# A nanobody against a pyridoxamine 5'-phosphate oxidase domain protein

The target was a pyridoxamine 5'-phosphate oxidase N-terminal domain-containing protein from Actinomycetes.

Target sequence: MELTGMDSGSHGVAIRMNSPRDDLDPDLLRIVADHQESILITLRRDGRPQSSNVIHLWEPETASALISVTAPRAKSRNVERDPRVSLHVLGDGFFSAYAVAEGTGTLSPVAAAPDDPTVDLLVDWYRAFRNEDHPDWDDYRAAMVREQRRLLRVRVERVYGMTRLPR

Starting nanobody, numbered sequentially along the chain: QVQLVETGGGLVQPGGSLRLSCTASGFTSIFKYDTWYRQAPGKQRELVAVIRSSDGKTNYTDSVRGRFTISRDNTKNMVYLQMNSLKPEDTAVYYCNVFLTESWGQGTQVTVSS

Predicted structure:
């Protein structure tokens, strides 16, 4: 295990924007970073949780998760009214490990034109998620507008869960 | 704790120019877009321009395309908005931001009138 090689790059003393608090458990954050499937929890007007399956990408520089949403009216309004969200991430196996990331959600504008900045961001998200180019970017961009897609960033403020079962 | 400080606003006649400046964070991400927004009286804040940190690609709303130019000086961590051919409808408070963050500065007023 090489201590000097543990950093994510060649930046040396890079400080993350809105640096995570030292109470964020790095082993739990690794669960968030190593998996892409999760459950997003938002709050309805009456305080009842609303949950849904999502794909997330981890952005380590800001301790944030990036999620493409199909602009379901309830999710978008829930976050606009109350930006508190939770992201439940399962580790390998249902009972082995999990992390729940609590944070603040910020929404992009809804995709309105194939060449707008929201669609540019959704292209970047797709490329990062698939680790490849879409076979037809024009069709993808049109679909983002038609589906009224937007990007949600969840800045993680707290994390809890379980890193593994005892051996 | 990003300190976002916008400067360079002022009163200008139609057809004039202004250059806005903003101090911004030095973090790097493939999802980092530095942005300018504006908010006119009685209207919602709207996105004006973006620049992607990774490769400097820019994008603009239609109403400013060809008139405004966003740029970034990575060594100074400064983001700029060069505004040319200003129109009265450009009157607003202008804010810089990093796309999809909740931190906002006080903004800088731009007023275009005769």

All structures and binding outcomes here were predicted by computation, and none was measured in an assay.

## CDR1, CDR2 and the target helix at D124

Step 1 made the binder substitution R52D, and predicted affinity fell far below that of the reference, meaning the best design so far, here the starting nanobody. R52 in CDR2 had formed a salt bridge with target D124, and the variant had no reliable pose. Aspartate probably turned that attraction into repulsion.

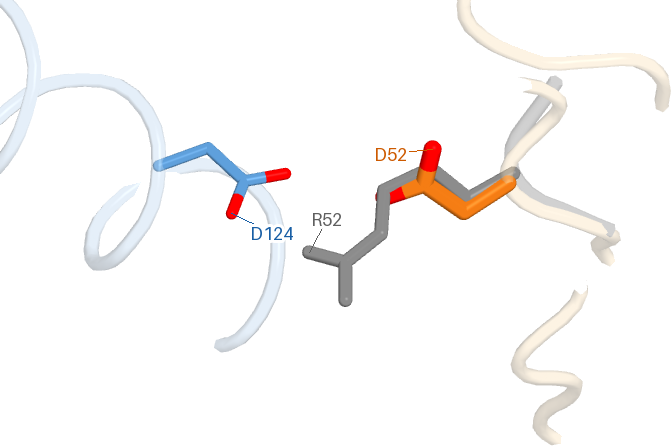
R52D overlaid on the earlier pose near target D124, with the old side chain gray, the new one orange and the target residue blue. Dashes in these pictures mark polar contacts in a single prediction; the text goes by what most predictions agree on, which may be fewer bonds.

Step 2, F31D, gave a binder expected to be far looser than the reference. F31 in CDR1 had rested against target E59, L66, D124 and W125, whereas aspartate made no lasting contact. The pose shifted and binder S29 lost target E59. A short acid seemed ill suited to this partly hydrophobic, partly acidic patch.

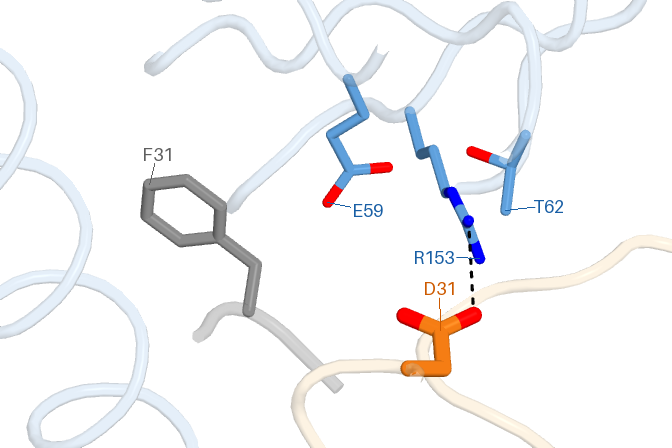
F31D near target E59, T62 and R153, with the old binder overlaid on the new pose.

Step 3 tried F31Y with Y33E, and modelled binding dropped sharply. Binder Y33 had touched target L121 and hydrogen-bonded to D124; the variant could not be placed with confidence. Glutamate may have repelled D124, but its effect could not be separated from that of the added hydroxyl at position 31.

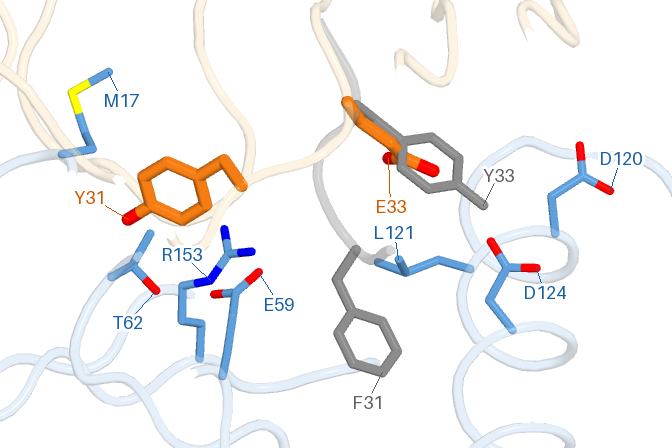
F31Y and Y33E overlaid on the earlier pose, near target E59, D120, L121 and D124.

In step 4, F31L with K32L diminished predicted affinity. Binder L31 kept target L66 and D124 and reached L57, but lost W125 and E59. Binder L32 met target E59, where lysine had made no stable contact, while binder S29 lost its hydrogen bond there in a shifted pose. The new contacts apparently did not offset the losses.

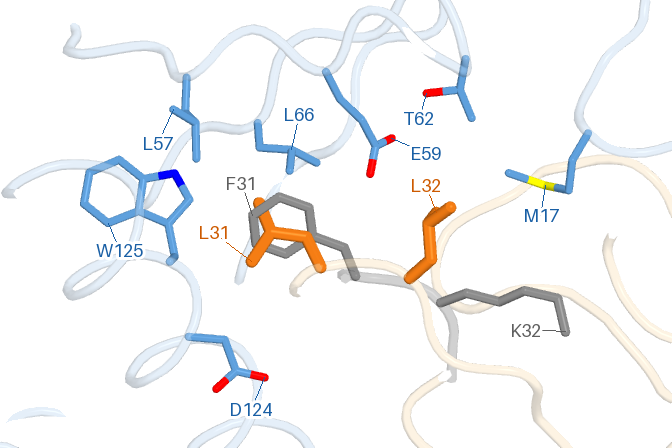
F31L and K32L near target L57, E59, L66, D124 and W125.

## CDR3 and binder position 29

Step 5, F99Q, was predicted to bind far more loosely. F99 in CDR3 had lain against target P109, P117 and L121, with a backbone hydrogen bond to R153. No convincing pose emerged with glutamine, whose polar amide was probably a poor match for the prolines and leucine.

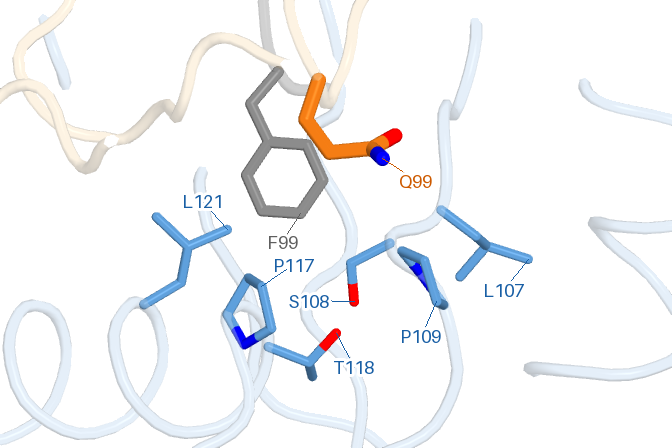
F99Q near target P109, P117 and L121.

Step 6 tried S29G with L100R; computed binding fell steeply. Binder S29 had hydrogen-bonded to target E59, and binder L100 had nestled among target L107, S108, L121, L151 and R153. The variant lacked a dependable pose. Arginine may have been too bulky and too positive beside target R153, although the pair left the cause open.

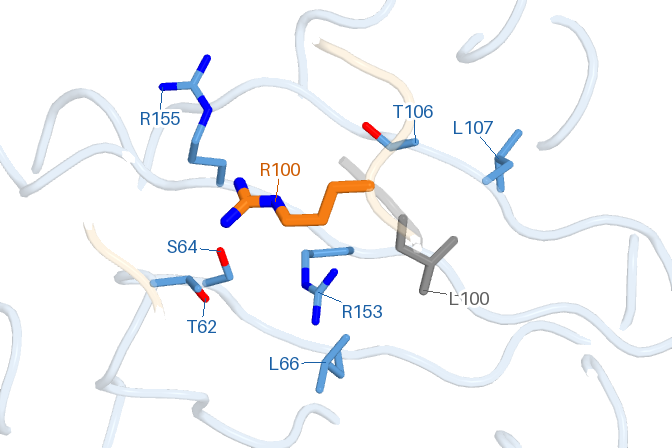
L100R overlaid on the earlier pose, near target L66, L107, R153 and R155.

In step 7, F99L improved predicted affinity and was carried forward in a new reference. Leucine only grazed target P109, L121 and R153, giving up the ring's firmer packing. As the pose shifted, binder S29 gained a hydrogen bond to target R153 and binder F31 reached target L57. A smaller residue that remained nonpolar may have let CDR1 settle better.

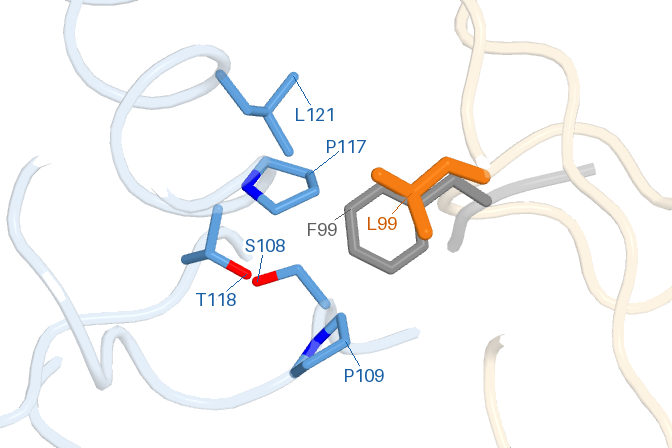
F99L near target P109, P117 and L121.

Step 8, S29G alone, was expected to bind more tightly and joined F99L in the reference. Serine's hydrogen bonds to target E59 and R153 disappeared. However, binder T28 now hydrogen-bonded to the backbone of target E61, and binder I30 gained packing and a backbone hydrogen bond with target E59. Glycine probably freed its neighbours to approach. This pointed to L100R as the difficulty in step 6, though the background differed.

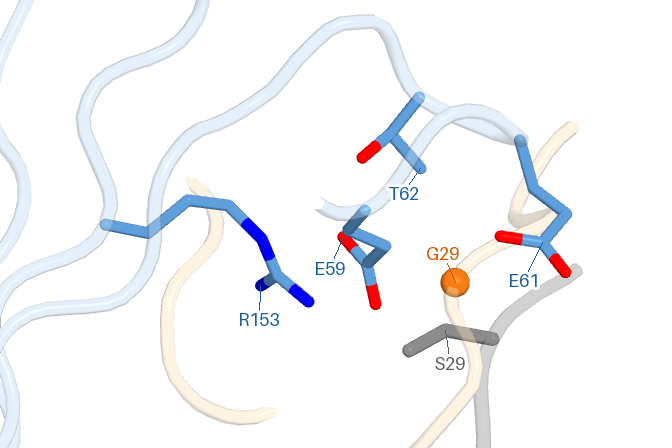
S29G near target E59, E61, T62 and R153.

## The CDR1 aromatics and the target strands beside CDR3

Step 9 tried F31H with Y33K, and modelled binding dropped a long way. In the reference, binder F31 sat among target L57, L66, L121, D124, W125 and A128, while binder Y33 hydrogen-bonded to target D124 and the backbone of D120 and L121. The variant's placement was uncertain. A positive charge near these acids was apparently no replacement for the original pair's fit.

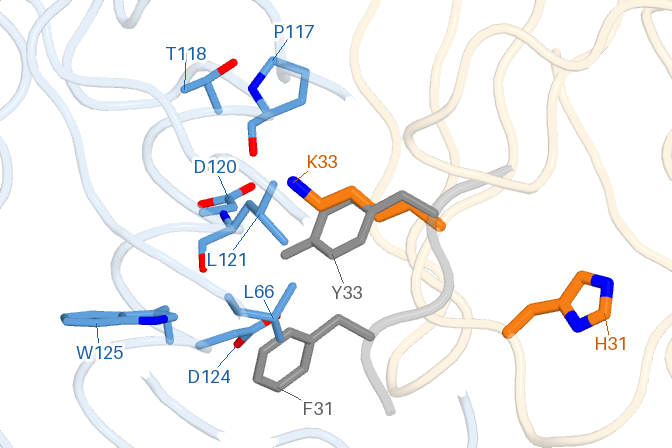
F31H and Y33K overlaid on the earlier pose, near target L66, D120, L121, D124 and W125.

In step 10, E102Y greatly diminished predicted affinity. Binder E102 had formed a salt bridge with target R155. Tyrosine instead touched target P83 and T104 and hydrogen-bonded to the backbone of G105, so the charge pair appeared to be worth more than these neutral contacts.

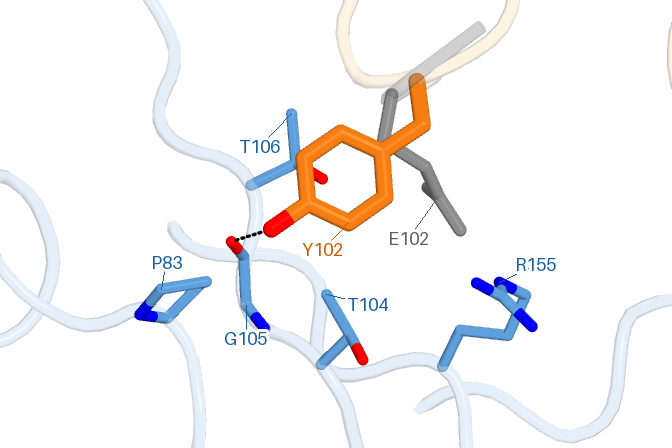
E102Y near target P83, T104, G105 and R155.

Step 11, L100Q, came out far looser in the prediction. Glutamine touched the same target residues as leucine, but lost the backbone hydrogen bond to R153, and the shifted pose cost several CDR1 contacts. Burying an amide among target L107, L121 and L151 was probably unfavorable: keeping the same neighbours did not mean keeping the same chemistry.

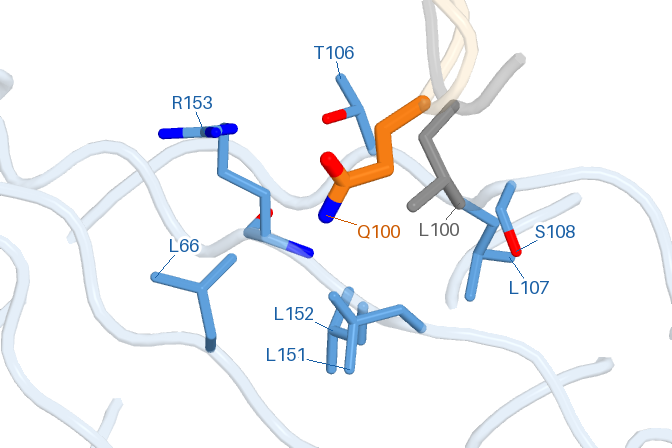
L100Q near target L107, S108, L151 and R153.

Step 12 tried F31S with E102I; computed binding fell heavily. No trustworthy pose remained. The substitutions removed both the ring beside target W125 and the charge paired with target R155, and either loss could have contributed.

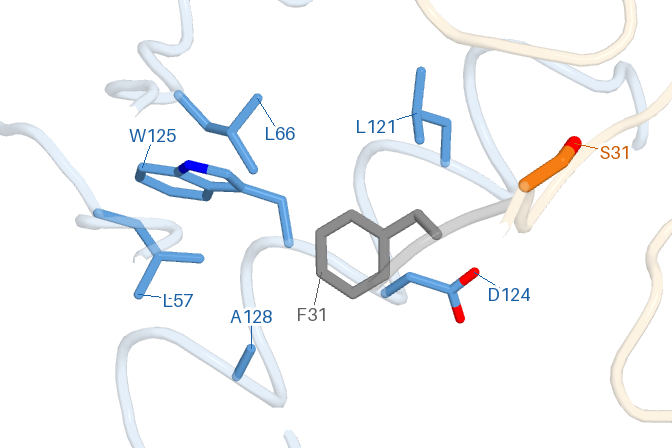
F31S overlaid on the earlier pose, near target L57, L66, L121 and W125.

In step 13, F27Y with L100V lowered predicted affinity. Binder F27 had leaned on target R153, which tyrosine merely brushed. In a shifted pose, valine gained target T106 but lost L121 and the backbone hydrogen bond to R153. Its shorter reach may have mattered, but neither substitution was tested alone.

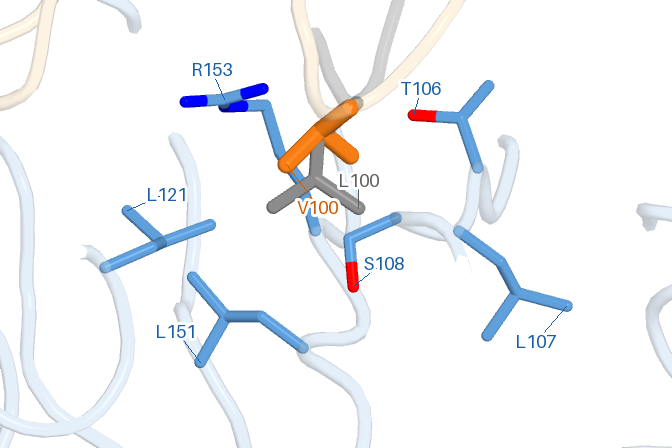
L100V near target T106, L107, L121, L151 and R153, with the old binder overlaid on the new pose.

Step 14, F27W, was about indistinguishable from the reference in predicted binding and was not kept. Tryptophan lay against target R153 as phenylalanine had, and binder I30 gained contact with target L66. Either ring seemed adequate beside the arginine.

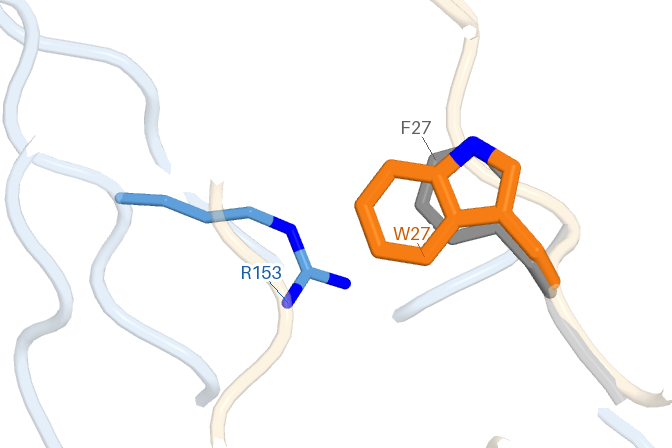
F27W beside target R153.

Step 15 tried F31L alone, and modelled binding dropped. Leucine retained target L66, L121, D124 and W125 but lost L57 and A128, while binder L99 gained a backbone hydrogen bond to target R153. Hydrophobicity alone seemed insufficient, with the broader phenyl ring spanning the pocket better.

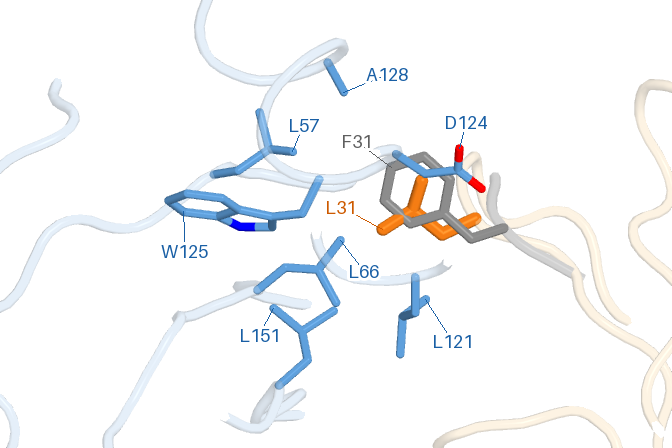
F31L among target L57, L66, L121, D124, W125 and A128.

## The target surface from D115 to A128

In step 16, N59W with T101N improved predicted affinity, and both entered the reference. Binder position 59 traded a hydrogen bond to the backbone of target D115 for packing against D116, while keeping P117. Binder position 101 barely met the target before or after, and binder I30 gained target L66. The broad indole against proline was a plausible source of the gain, but T101N could not be excluded.

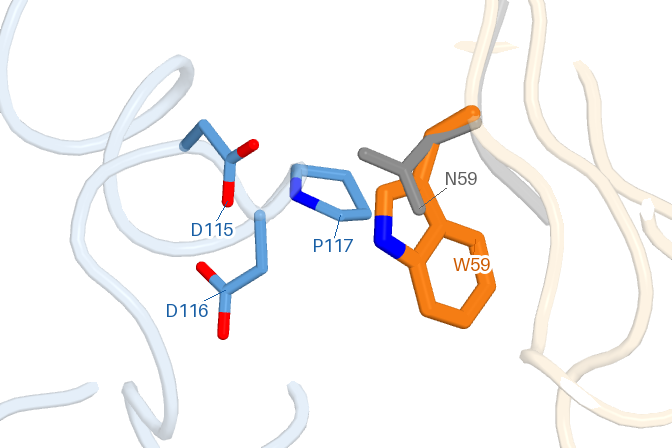
N59W near target D115, D116 and P117.

Step 17, F31E, was expected to bind more loosely than the reference. The ring's packing gave way to a negative charge close to target D124. Binder R52 moved its salt bridge from target D124 to D120, and binder Y33 lost its hydrogen bond to the backbone of target L121. Lost packing and repulsion probably both contributed.

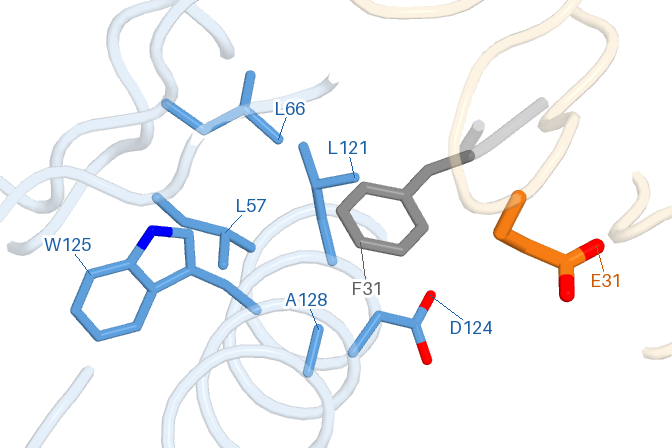
F31E among target L57, L66, L121, D124, W125 and A128.

Step 18 tried Y33F with V50L; computed binding dropped sharply. Phenylalanine still touched target D120 and L121 but made none of tyrosine's hydrogen bonds. Binder L50 met target P117 as valine had, while binder W59 lost target D116. The missing hydroxyl was a likely cause, though crowding by leucine remained possible.

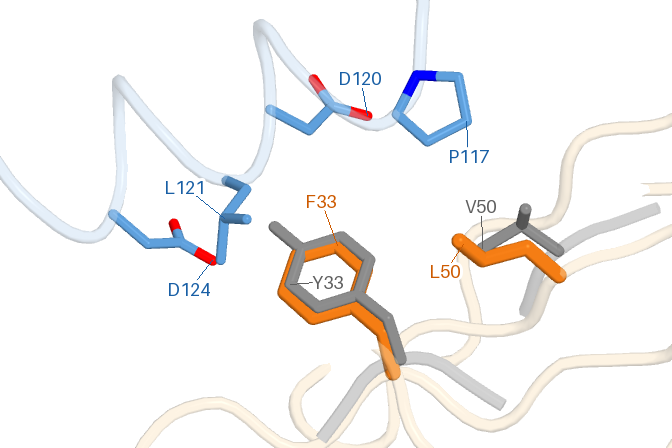
Y33F and V50L near target P117, D120, L121 and D124.

## The interface as a whole

The best design came from step 16 and carried S29G, N59W, F99L and T101N. It was predicted to bind far better than the starting nanobody, with a confidently modelled interface.

Final sequence: QVQLVETGGGLVQPGGSLRLSCTASGFTGIFKYDTWYRQAPGKQRELVAVIRSSDGKTWYTDSVRGRFTISRDNTKNMVYLQMNSLKPEDTAVYYCNVLLNESWGQGTQVTVSS

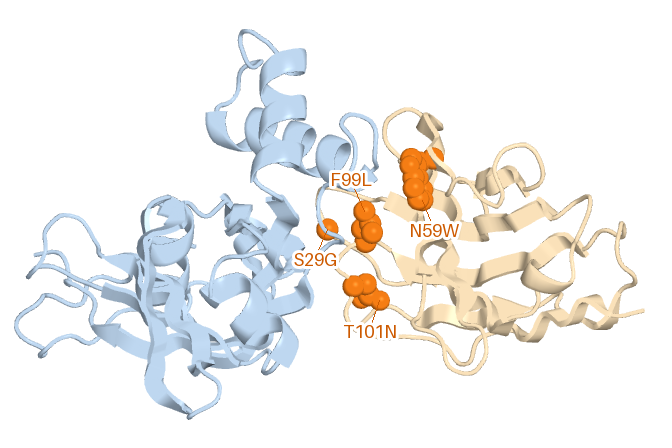
The final complex, with the target pale blue, the binder pale orange and the side chains that differ from the start as orange spheres.

The predictions favored a binder with hydrophobic anchors at F31, in the pocket lined by target L57, L66 and W125, and at L100, among target L107, L121 and L151. Around these they favored a tyrosine at binder position 33, hydrogen-bonded to the target helix, and salt bridges from binder R52 to target D124 and from binder E102 to target R155. Binder K57 also paired with target D120, but was never varied.

In the binder's supporting positions, the predictions preferred glycine at 29, leucine at 99, and tryptophan at 59 together with asparagine at 101. They disfavored acids at 31 or 52, a smaller hydrophobic residue at 31, glutamine at 99 or 100, and trading the charge at 102 for tyrosine. Every variant that replaced binder Y33 was also predicted to bind far worse, although each carried a second substitution.